The target was the endoribonuclease YbeY from Alphaproteobacteria, possibly a single domain of it.

Target sequence: MKKTDPTLIEQAGDWKGALPNIQQLVEQSCEAVADHLQFSRCYTLAVVLADDPFIQQLNAQFRGKDAPTNVLSFPADDEEGAELGDIILSLDTLAREAQAEQKELAAHCIHLVVHGVLHLLGYDHMQDDEAEEMEALEVAILAQLGIASPYESDYV

Starting minibinder sequence: MSPRIEVFEVDGREVWVLFDGDRVYISAEKVDDLEELRRPGPPFLDPDSPEELEQLMKIVLRGERQR

Computed backbone of the complex, before any changes:
Amino acid sequence: MKKTDPTLIEQAGDWKGALPNIQQLVEQSCEAVADHLQFSRCYTLAVVLADDPFIQQLNAQFRGKDAPTNVLSFPADDEEGAELGDIILSLDTLAREAQAEQKELAAHCIHLVVHGVLHLLGYDHMQDDEAEEMEALEVAILAQLGIASPYESDYV
Amino acid sequence: MSPRIEVFEVDGREVWVLFDGDRVYISAEKVDDLEELRRPGPPFLDPDSPEELEQLMKIVLRGERQR
């Protein structure tokens, strides 16, 4: 039974050219989080497909950082029921990161959607113990999707 | 085509939207001047779907609350 209902909103970037199956990738990512955390109901969220200029403007306005980023998350208020909130993705930054780290773009996209959904659920990485919990969840969820840990890099 | 402002109610809050060509500018605060709407905000692509537009308005409301 489906436990997430993401709505994709195309604002910028040639997402279908880069990832023709982006709808399925987003749905799979969200459902993997829901399955791992055993959601008891269906939750909705928006996933905005964008680019560096778009996300930079939001980052400057709402986070005080006039720079692109890979993902922004805007959690819904607790009083909004079954809405998790919004995730914004930059295709440009995702593509550059995937190339730089020699990852498939699809795998990197899945990771960032999982990361964004965990943020909408209230997980955080501002403190060391919170970061360890969130990273462990990301690793476990990505493993269910057949994706290697993003935290065991060539830096070892 | 001529720019226009519409006011929406989203989650009990009034939201001002300037439609200008294929772009929209969204403000959680009342704006009396069309040029002020264009200056501070990121331009969004007008989605033509009322549901998608409402979601963009929610992003702005959430972003302002979470500043």

All structures and binding effects described here came from computation rather than measurement.

## Mutant 1: Pro43Leu and Lys58His

In the starting design, the first reference, binder Pro43 grazed target Phe54 and Gln57, while binder Lys58 formed a salt bridge with target Glu83. The mutant's predicted affinity was about the same, and the reference was kept. Leu43 made a backbone hydrogen bond to target Gln57, whereas His58 only brushed target Glu83 and Asp86. A gain and a loss may have cancelled.

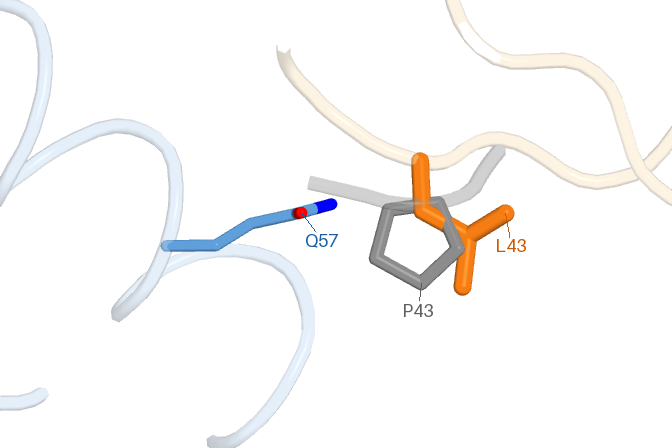
Pro43Leu beside target Gln57, with the old side chain in gray, the new one in orange and the target in blue. Dashes in these pictures mark polar contacts in a single prediction; the text counts only contacts that most of the models share.

## Mutant 2: Arg62Tyr and Glu64His

Binder Arg62 lay against target Ala76 and formed salt bridges with target Glu83 and Asp86; binder Glu64 touched target Phe62. This mutant was dropped, with far worse predicted binding. It could not be placed reliably on the target. Tyrosine lacks the positive charge that suited those carboxylates, although His64 may also have contributed.

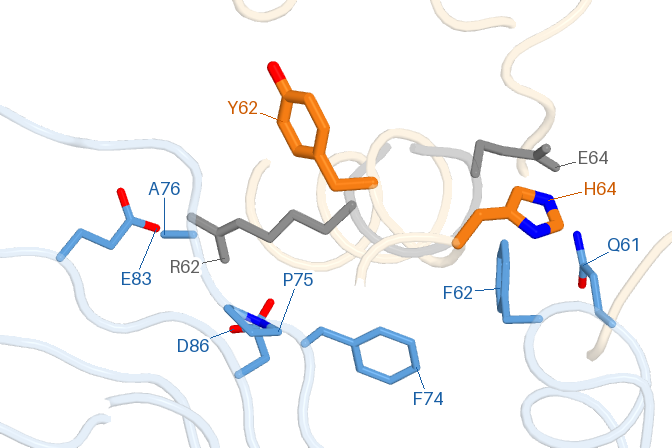
Arg62Tyr and Glu64His with target Phe62, Ala76, Glu83 and Asp86.

## Mutant 3: Ile59Leu and Gly63Ala

Binder Ile59 rested on target Phe74 and Asp86, and Gly63, a helical turn further along, skimmed target Phe62 and Phe74. With these substitutions, affinity was expected to increase, and the mutant became the reference. Leu59 kept the old contacts and reached target Ile88, while Ala63 settled against both phenylalanines. Fuller hydrophobic packing probably helped, and both new residues favor helices, but their contributions could not be separated.

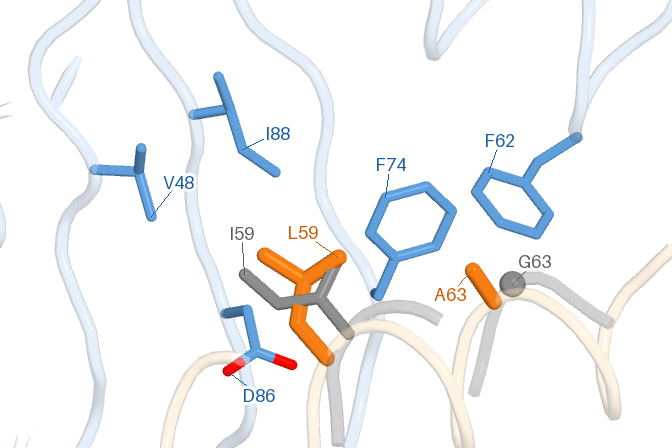
Ile59Leu and Gly63Ala among target Phe62, Phe74, Asp86 and Ile88.

## Mutant 4: Lys58Tyr and Arg62Gln

Binder Lys58 paired with target Glu83, and binder Arg62 now paired with target Glu80, Glu83 and Asp86. These substitutions greatly weakened predicted affinity. Tyr58 made only glancing contact, and Gln62 retained just target Ala76. Because Lys58 had been replaced without net cost in mutant 1, the arginine's salt bridges seemed the more serious loss.

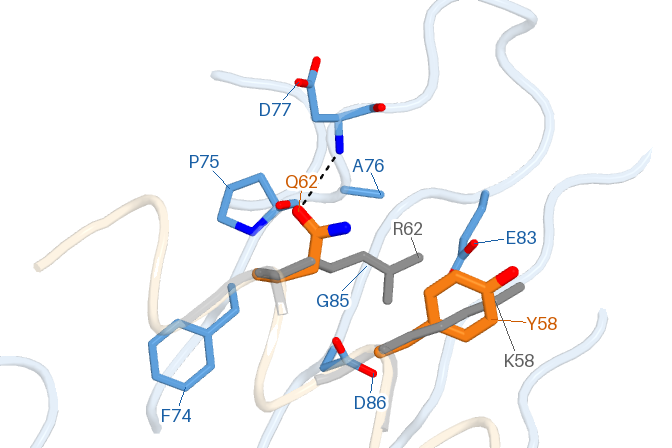
Lys58Tyr and Arg62Gln facing target Ala76, Glu83 and Asp86.

## Mutant 5: Leu56Ile and Arg67Asp

Binder Leu56 touched target Ile9. The terminal Arg67 hydrogen-bonded to the backbone of target Gln61 and leaned on target Phe62. In short, binding was likely to be much worse. Ile56 still met target Ile9, but Asp67 held no lasting contact. Aspartate was probably too short to replace the arginine, and it added negative charge against an acidic target.

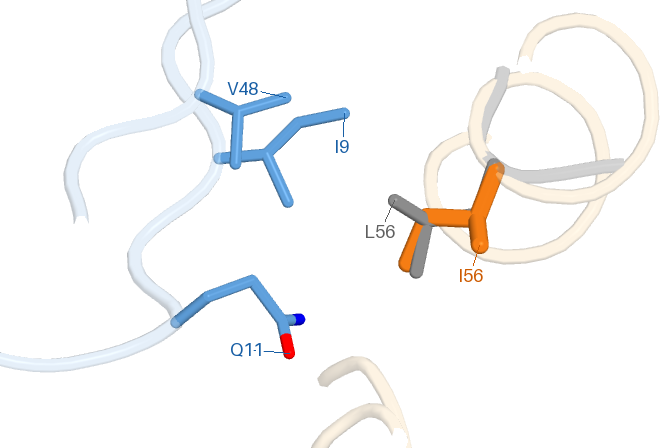
Leu56Ile near target Ile9, Gln11 and Val48.

## Mutant 6: Leu59Glu and Ala63Arg

Binder Leu59 sat against target Phe74, Asp86 and Ile88, and binder Ala63 against target Phe62 and Phe74. The mutant's computed affinity decreased sharply. No dependable binding arrangement emerged. Burying charges among hydrophobic side chains is costly, and Glu59 might also have been repelled by target Asp86.

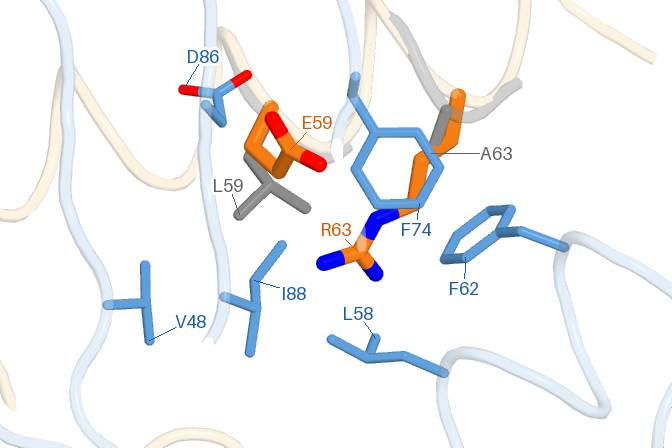
Leu59Glu and Ala63Arg, overlaid on the reference pose, with target Phe62, Phe74, Asp86 and Ile88.

## Mutant 7: Glu52Asn and Arg62Phe

Binder Glu52 contacted target Ile9, while binder Arg62 engaged the target's acidic cluster. Predicted to bind far worse, this mutant was discarded. Its position on the target was uncertain. Phenylalanine can form neither salt bridges nor side-chain hydrogen bonds, which offered a likely explanation, though the shorter Asn52 could have added to the loss.

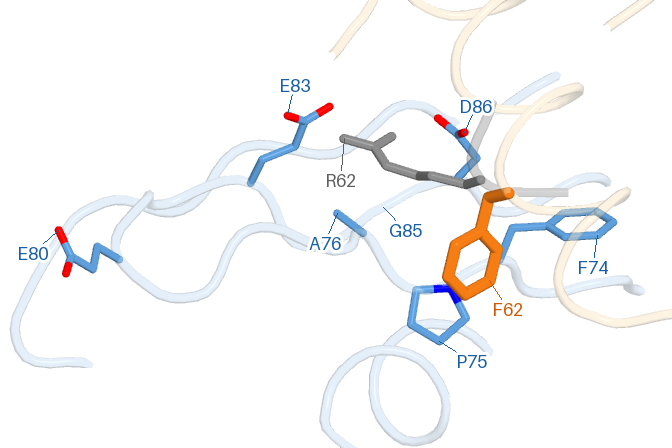
Arg62Phe near target Glu80, Glu83 and Asp86.

## Mutant 8: Leu59His and Glu64Asp

Binder Leu59 occupied the patch at target Phe74 and Ile88, and binder Glu64 lay beside target Phe62. With this pair, affinity was expected to fall steeply. The modelled complex was unreliable. A rigid, polar imidazole probably fitted the leucine's place poorly, and aspartate is less favorable in a helix than glutamate.

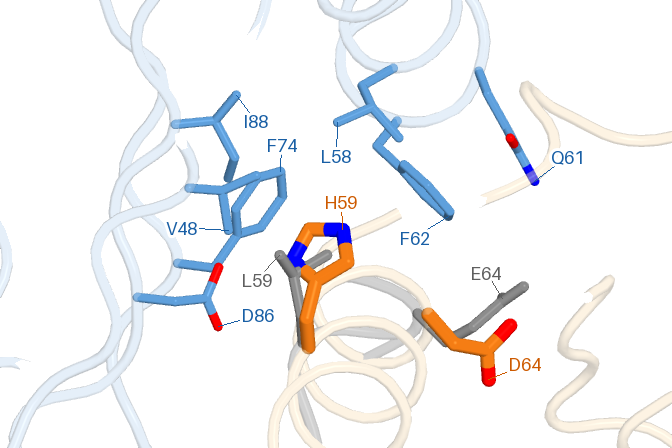
Leu59His and Glu64Asp with target Phe62, Phe74 and Ile88.

## Mutant 9: Pro42Ala and Leu59Gln

Binder Pro42, on a strand, met Gln57 and Leu58 of a target helix; binder Leu59 covered target Phe74 and Ile88. The substitutions severely weakened predicted affinity. No convincing pose was found. Glutamine is uncharged, so polarity alone may have been unwelcome at position 59, although alanine also offered less surface at position 42.

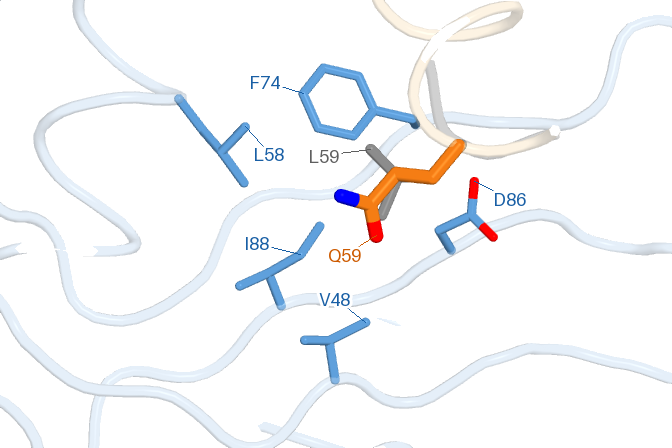
Leu59Gln near target Phe74, Asp86 and Ile88.

## Mutant 10: Glu52Ile and Ala63Trp

Binder Glu52 touched target Ile9, and binder Ala63 nestled against target Phe62 and Phe74. The forecast here was worse binding. Trp63 additionally reached target Leu58 and Ile88 and hydrogen-bonded to target Asp86, but Ile52 lost its hold and the salt bridge from binder Lys58 disappeared. The bulky indole may have displaced the helix, showing how added contacts at one position can accompany losses elsewhere.

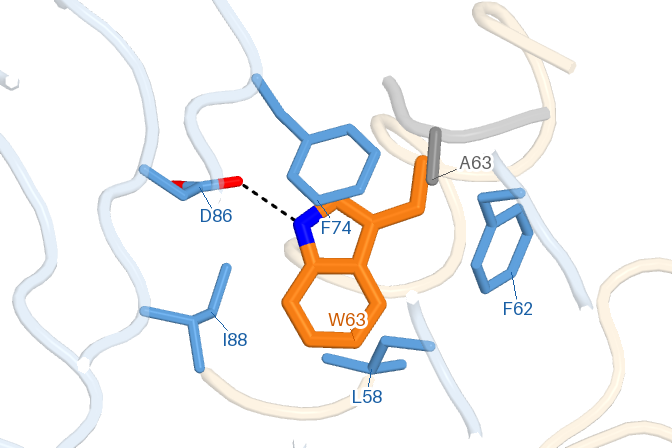
Ala63Trp among target Leu58, Phe62, Phe74, Asp86 and Ile88.

## Mutant 11: Gly41Asp and Leu56Pro

Binder Gly41, in a loop, brushed target Gln61, and binder Leu56, within the helix, contacted target Ile9. Predicted affinity for the target decreased greatly. The mutant had no well-defined pose. Proline cannot donate a backbone hydrogen bond and probably disrupted the helix, while losing glycine may have strained the loop.

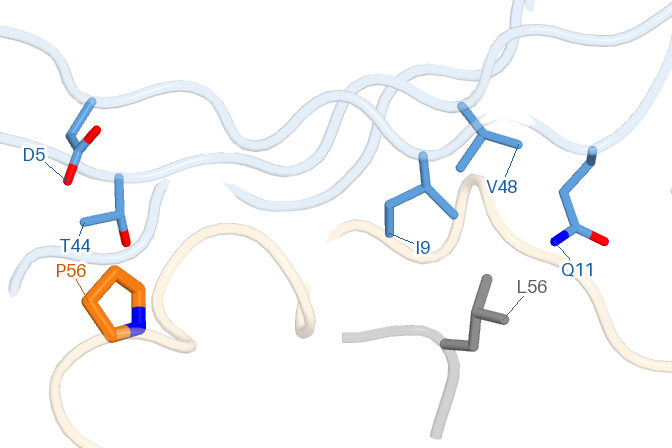
Leu56Pro, overlaid on the reference pose, near target Ile9, Gln11 and Val48.

## Mutant 12: Leu45Ala and Glu51Thr

Binder Leu45 made a backbone hydrogen bond to target Gln11; binder Glu51 had no consistent partner on the target. This mutant was set aside because it was predicted to bind worse. Ala45 kept the bond and lay against target Gln11, and Thr51 remained out of contact. The contacts did not clearly explain the decline.

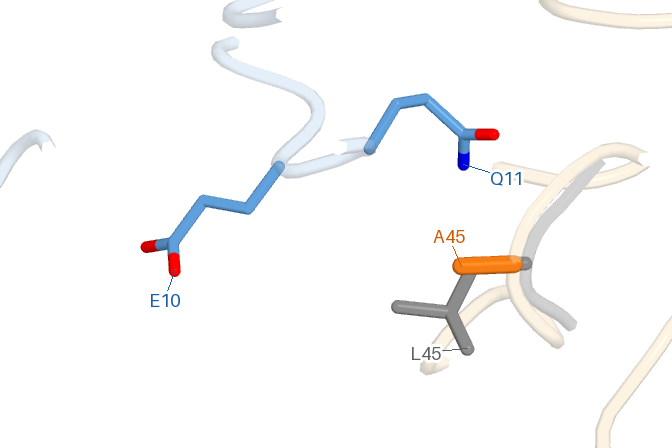
Leu45Ala beside target Glu10 and Gln11.

## Mutant 13: Asp11Ser and Arg62Gly

Binder Asp11 lay near the like charges of target Glu80 and Glu83, both salt-bridge partners of binder Arg62. On making these substitutions, a large drop in affinity was predicted. The binder could not be positioned with confidence. Any relief of repulsion was apparently outweighed by removing the arginine side chain and putting a flexible glycine in the helix.

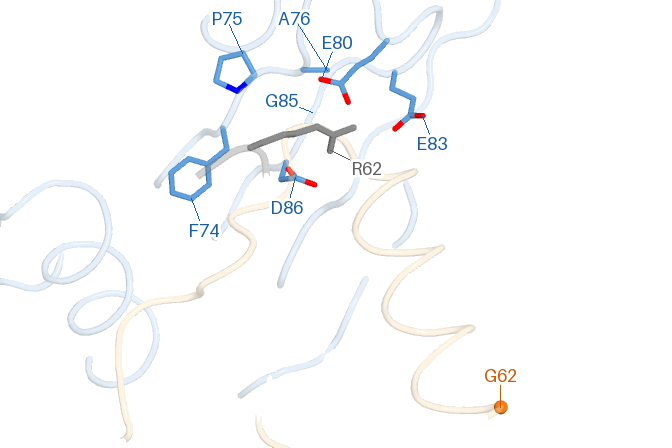
Arg62Gly, overlaid on the reference pose, with target Glu80, Glu83 and Asp86.

## Mutant 14: Gly41Gln and Phe44Tyr

Binder Gly41 was in light contact with target Gln61, and binder Phe44 pressed against target Gln11 and Phe54. The pair weakened modelled affinity considerably. Gln41 merely skimmed target Gln57 and Gln61, while Tyr44 lost target Phe54 and scarcely met Gln11. The added hydroxyl may not have fitted, though the loop may again have needed its glycine.

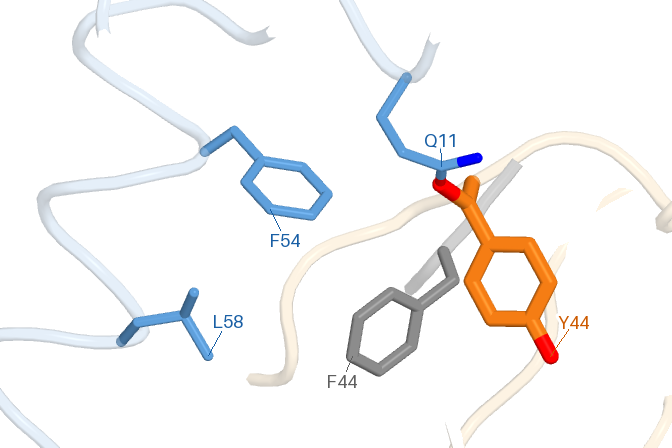
Phe44Tyr with target Gln11, Phe54 and Leu58.

## Mutant 15: Glu52Phe and Glu64Met

Binder Glu52 and Glu64 touched target Ile9 and Phe62, respectively. Put briefly, far worse binding was predicted. No trustworthy complex resulted. Hydrophobic replacements might have seemed suited to these partners, and the earlier contacts did not explain the loss.

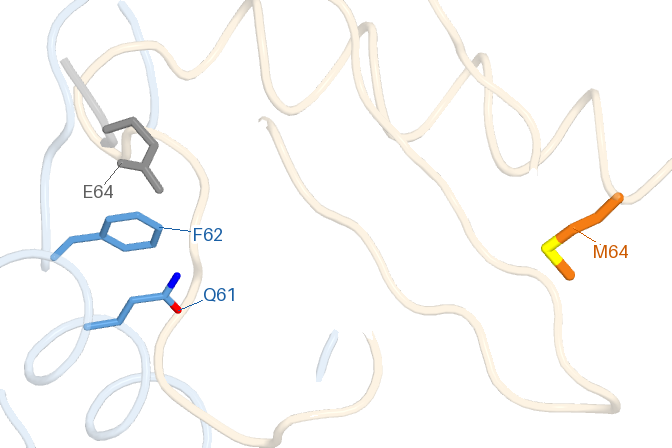
Glu64Met, overlaid on the reference pose, beside target Gln61 and Phe62.

## Mutant 16: Pro42Thr and Leu45His

Binder Pro42 rested on target Gln57 and Leu58, and the backbone of binder Leu45 bonded to target Gln11. Predicted affinity was roughly maintained, so the reference stood. Thr42 exchanged its packing for a hydrogen bond to target Gln61, apparently an even trade. His45 preserved the backbone bond, which needs no particular side chain.

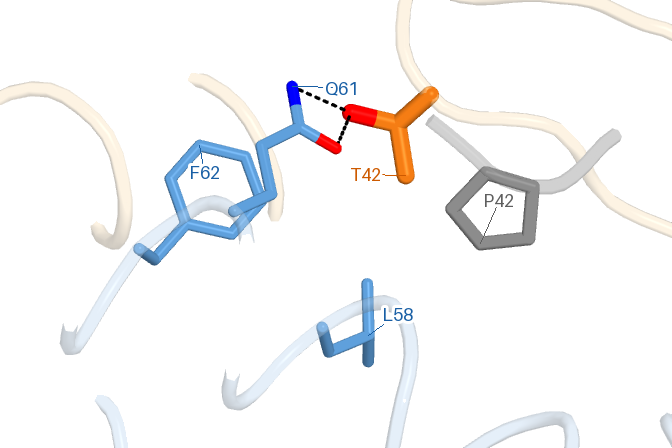
Pro42Thr near target Leu58, Gln61 and Phe62, with the old binder overlaid on the new pose.

## Mutant 17: Pro40Asn and Pro42Phe

Binder Pro40 grazed target Gln61, while binder Pro42 contacted target Gln57 and Leu58. This mutant was kept as the new reference, with better predicted binding. Asn40 remained peripheral, but Phe42 extended the old contacts to target Phe54 and Phe62. The ring probably covered this hydrophobic helix face more fully, although it was never tested without Asn40.

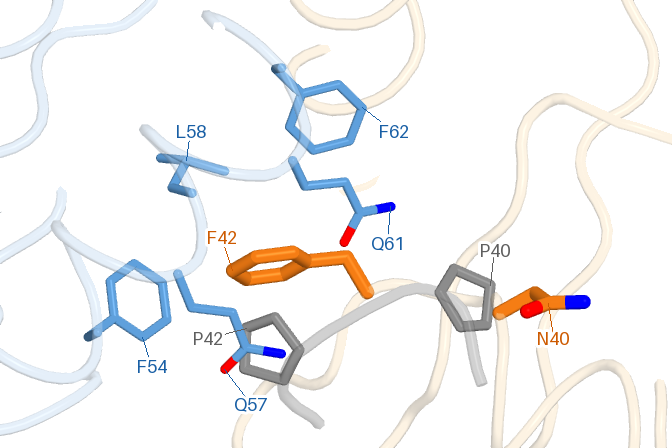
Pro40Asn and Pro42Phe along target Phe54, Gln57, Leu58, Gln61 and Phe62, with the old binder overlaid on the new pose.

## Mutant 18: Lys58Arg and Arg62Leu

Binder Lys58 formed a salt bridge with target Glu83, and binder Arg62 with target Glu83 and Asp86. With these substitutions, affinity was expected to decrease. Arg58 only brushed the acids, Leu62 kept just target Ala76, and binder Leu59 lost target Phe74. An arginine one turn away apparently could not stand in for Arg62.

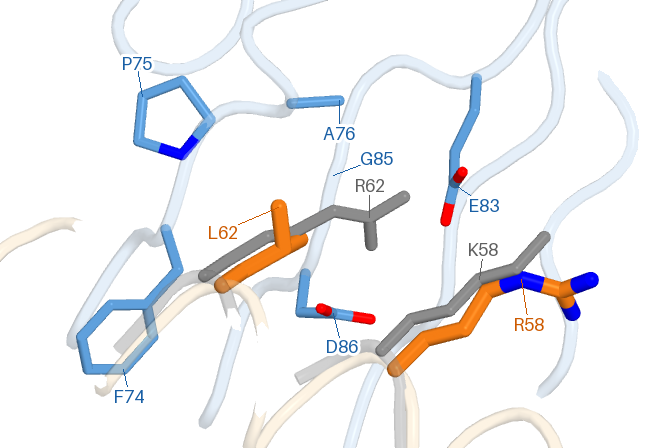
Lys58Arg and Arg62Leu facing target Ala76, Glu83 and Asp86.

## Mutant 19: Pro43Phe and Arg62Phe

Binder Pro43 lay against target Gln57; binder Arg62 contacted target Ala76 and Gly85 alongside its salt bridges. This combination strongly weakened predicted affinity. The pose was left unresolved. Position 43 had accommodated leucine earlier, so losing Arg62 was again the likelier cause.

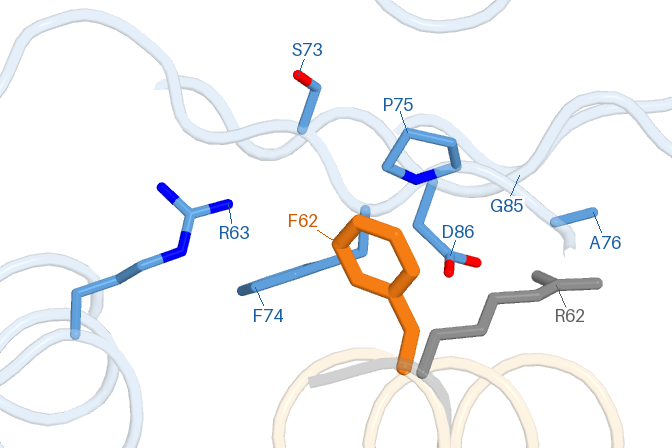
Arg62Phe, overlaid on the reference pose, near target Ala76, Gly85 and Asp86.

## What the predictions favored

The best design was mutant 17, carrying Pro40Asn, Pro42Phe, Ile59Leu and Gly63Ala. Its interface was modelled confidently, and it was predicted to bind far better than the start.

Final sequence: MSPRIEVFEVDGREVWVLFDGDRVYISAEKVDDLEELRRNGFPFLDPDSPEELEQLMKLVLRAERQR

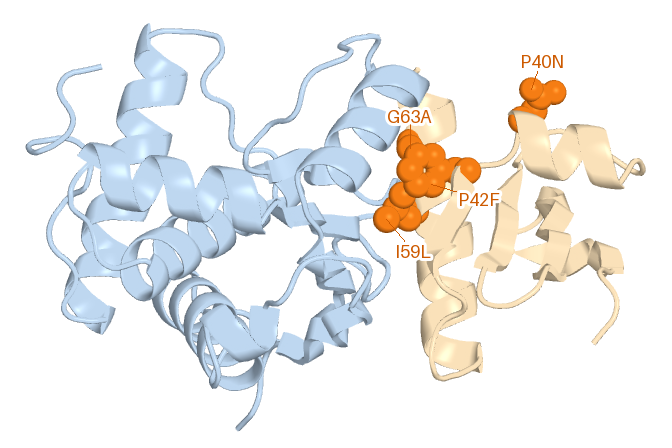
The final complex, with the target pale blue, the binder pale orange and side chains that differ from the start as orange spheres.

The predictions favored hydrophobic cover for target Phe54, Leu58, Phe62, Phe74 and Ile88. On the binder's strand, this meant phenylalanines at positions 42 and 44, with the backbone of residue 45 bonded to target Gln11. On its helix, it meant leucine at 59 and a small alanine at 63, with Leu56 reaching target Ile9.

They also favored positive charge facing the target's acidic patch. Binder Arg62, paired with target Glu83 and Asp86, appeared central: every mutant lacking it fared worse, whereas Lys58 seemed more dispensable. At the binder's end, Arg65 paired with target Asp77, Gln66 hydrogen-bonded to target Arg63, and Arg67 to the backbone of target Gln61.

Since substitutions came in pairs, the warnings were inferences. The predictions argued against replacing binder Gly41, Glu52 or Glu64, and against tyrosine at 44, proline at 56, a bulky residue at 63 or an acid at 67. Most consistently, they disfavored a polar side chain at binder position 59 and an uncharged one at 62.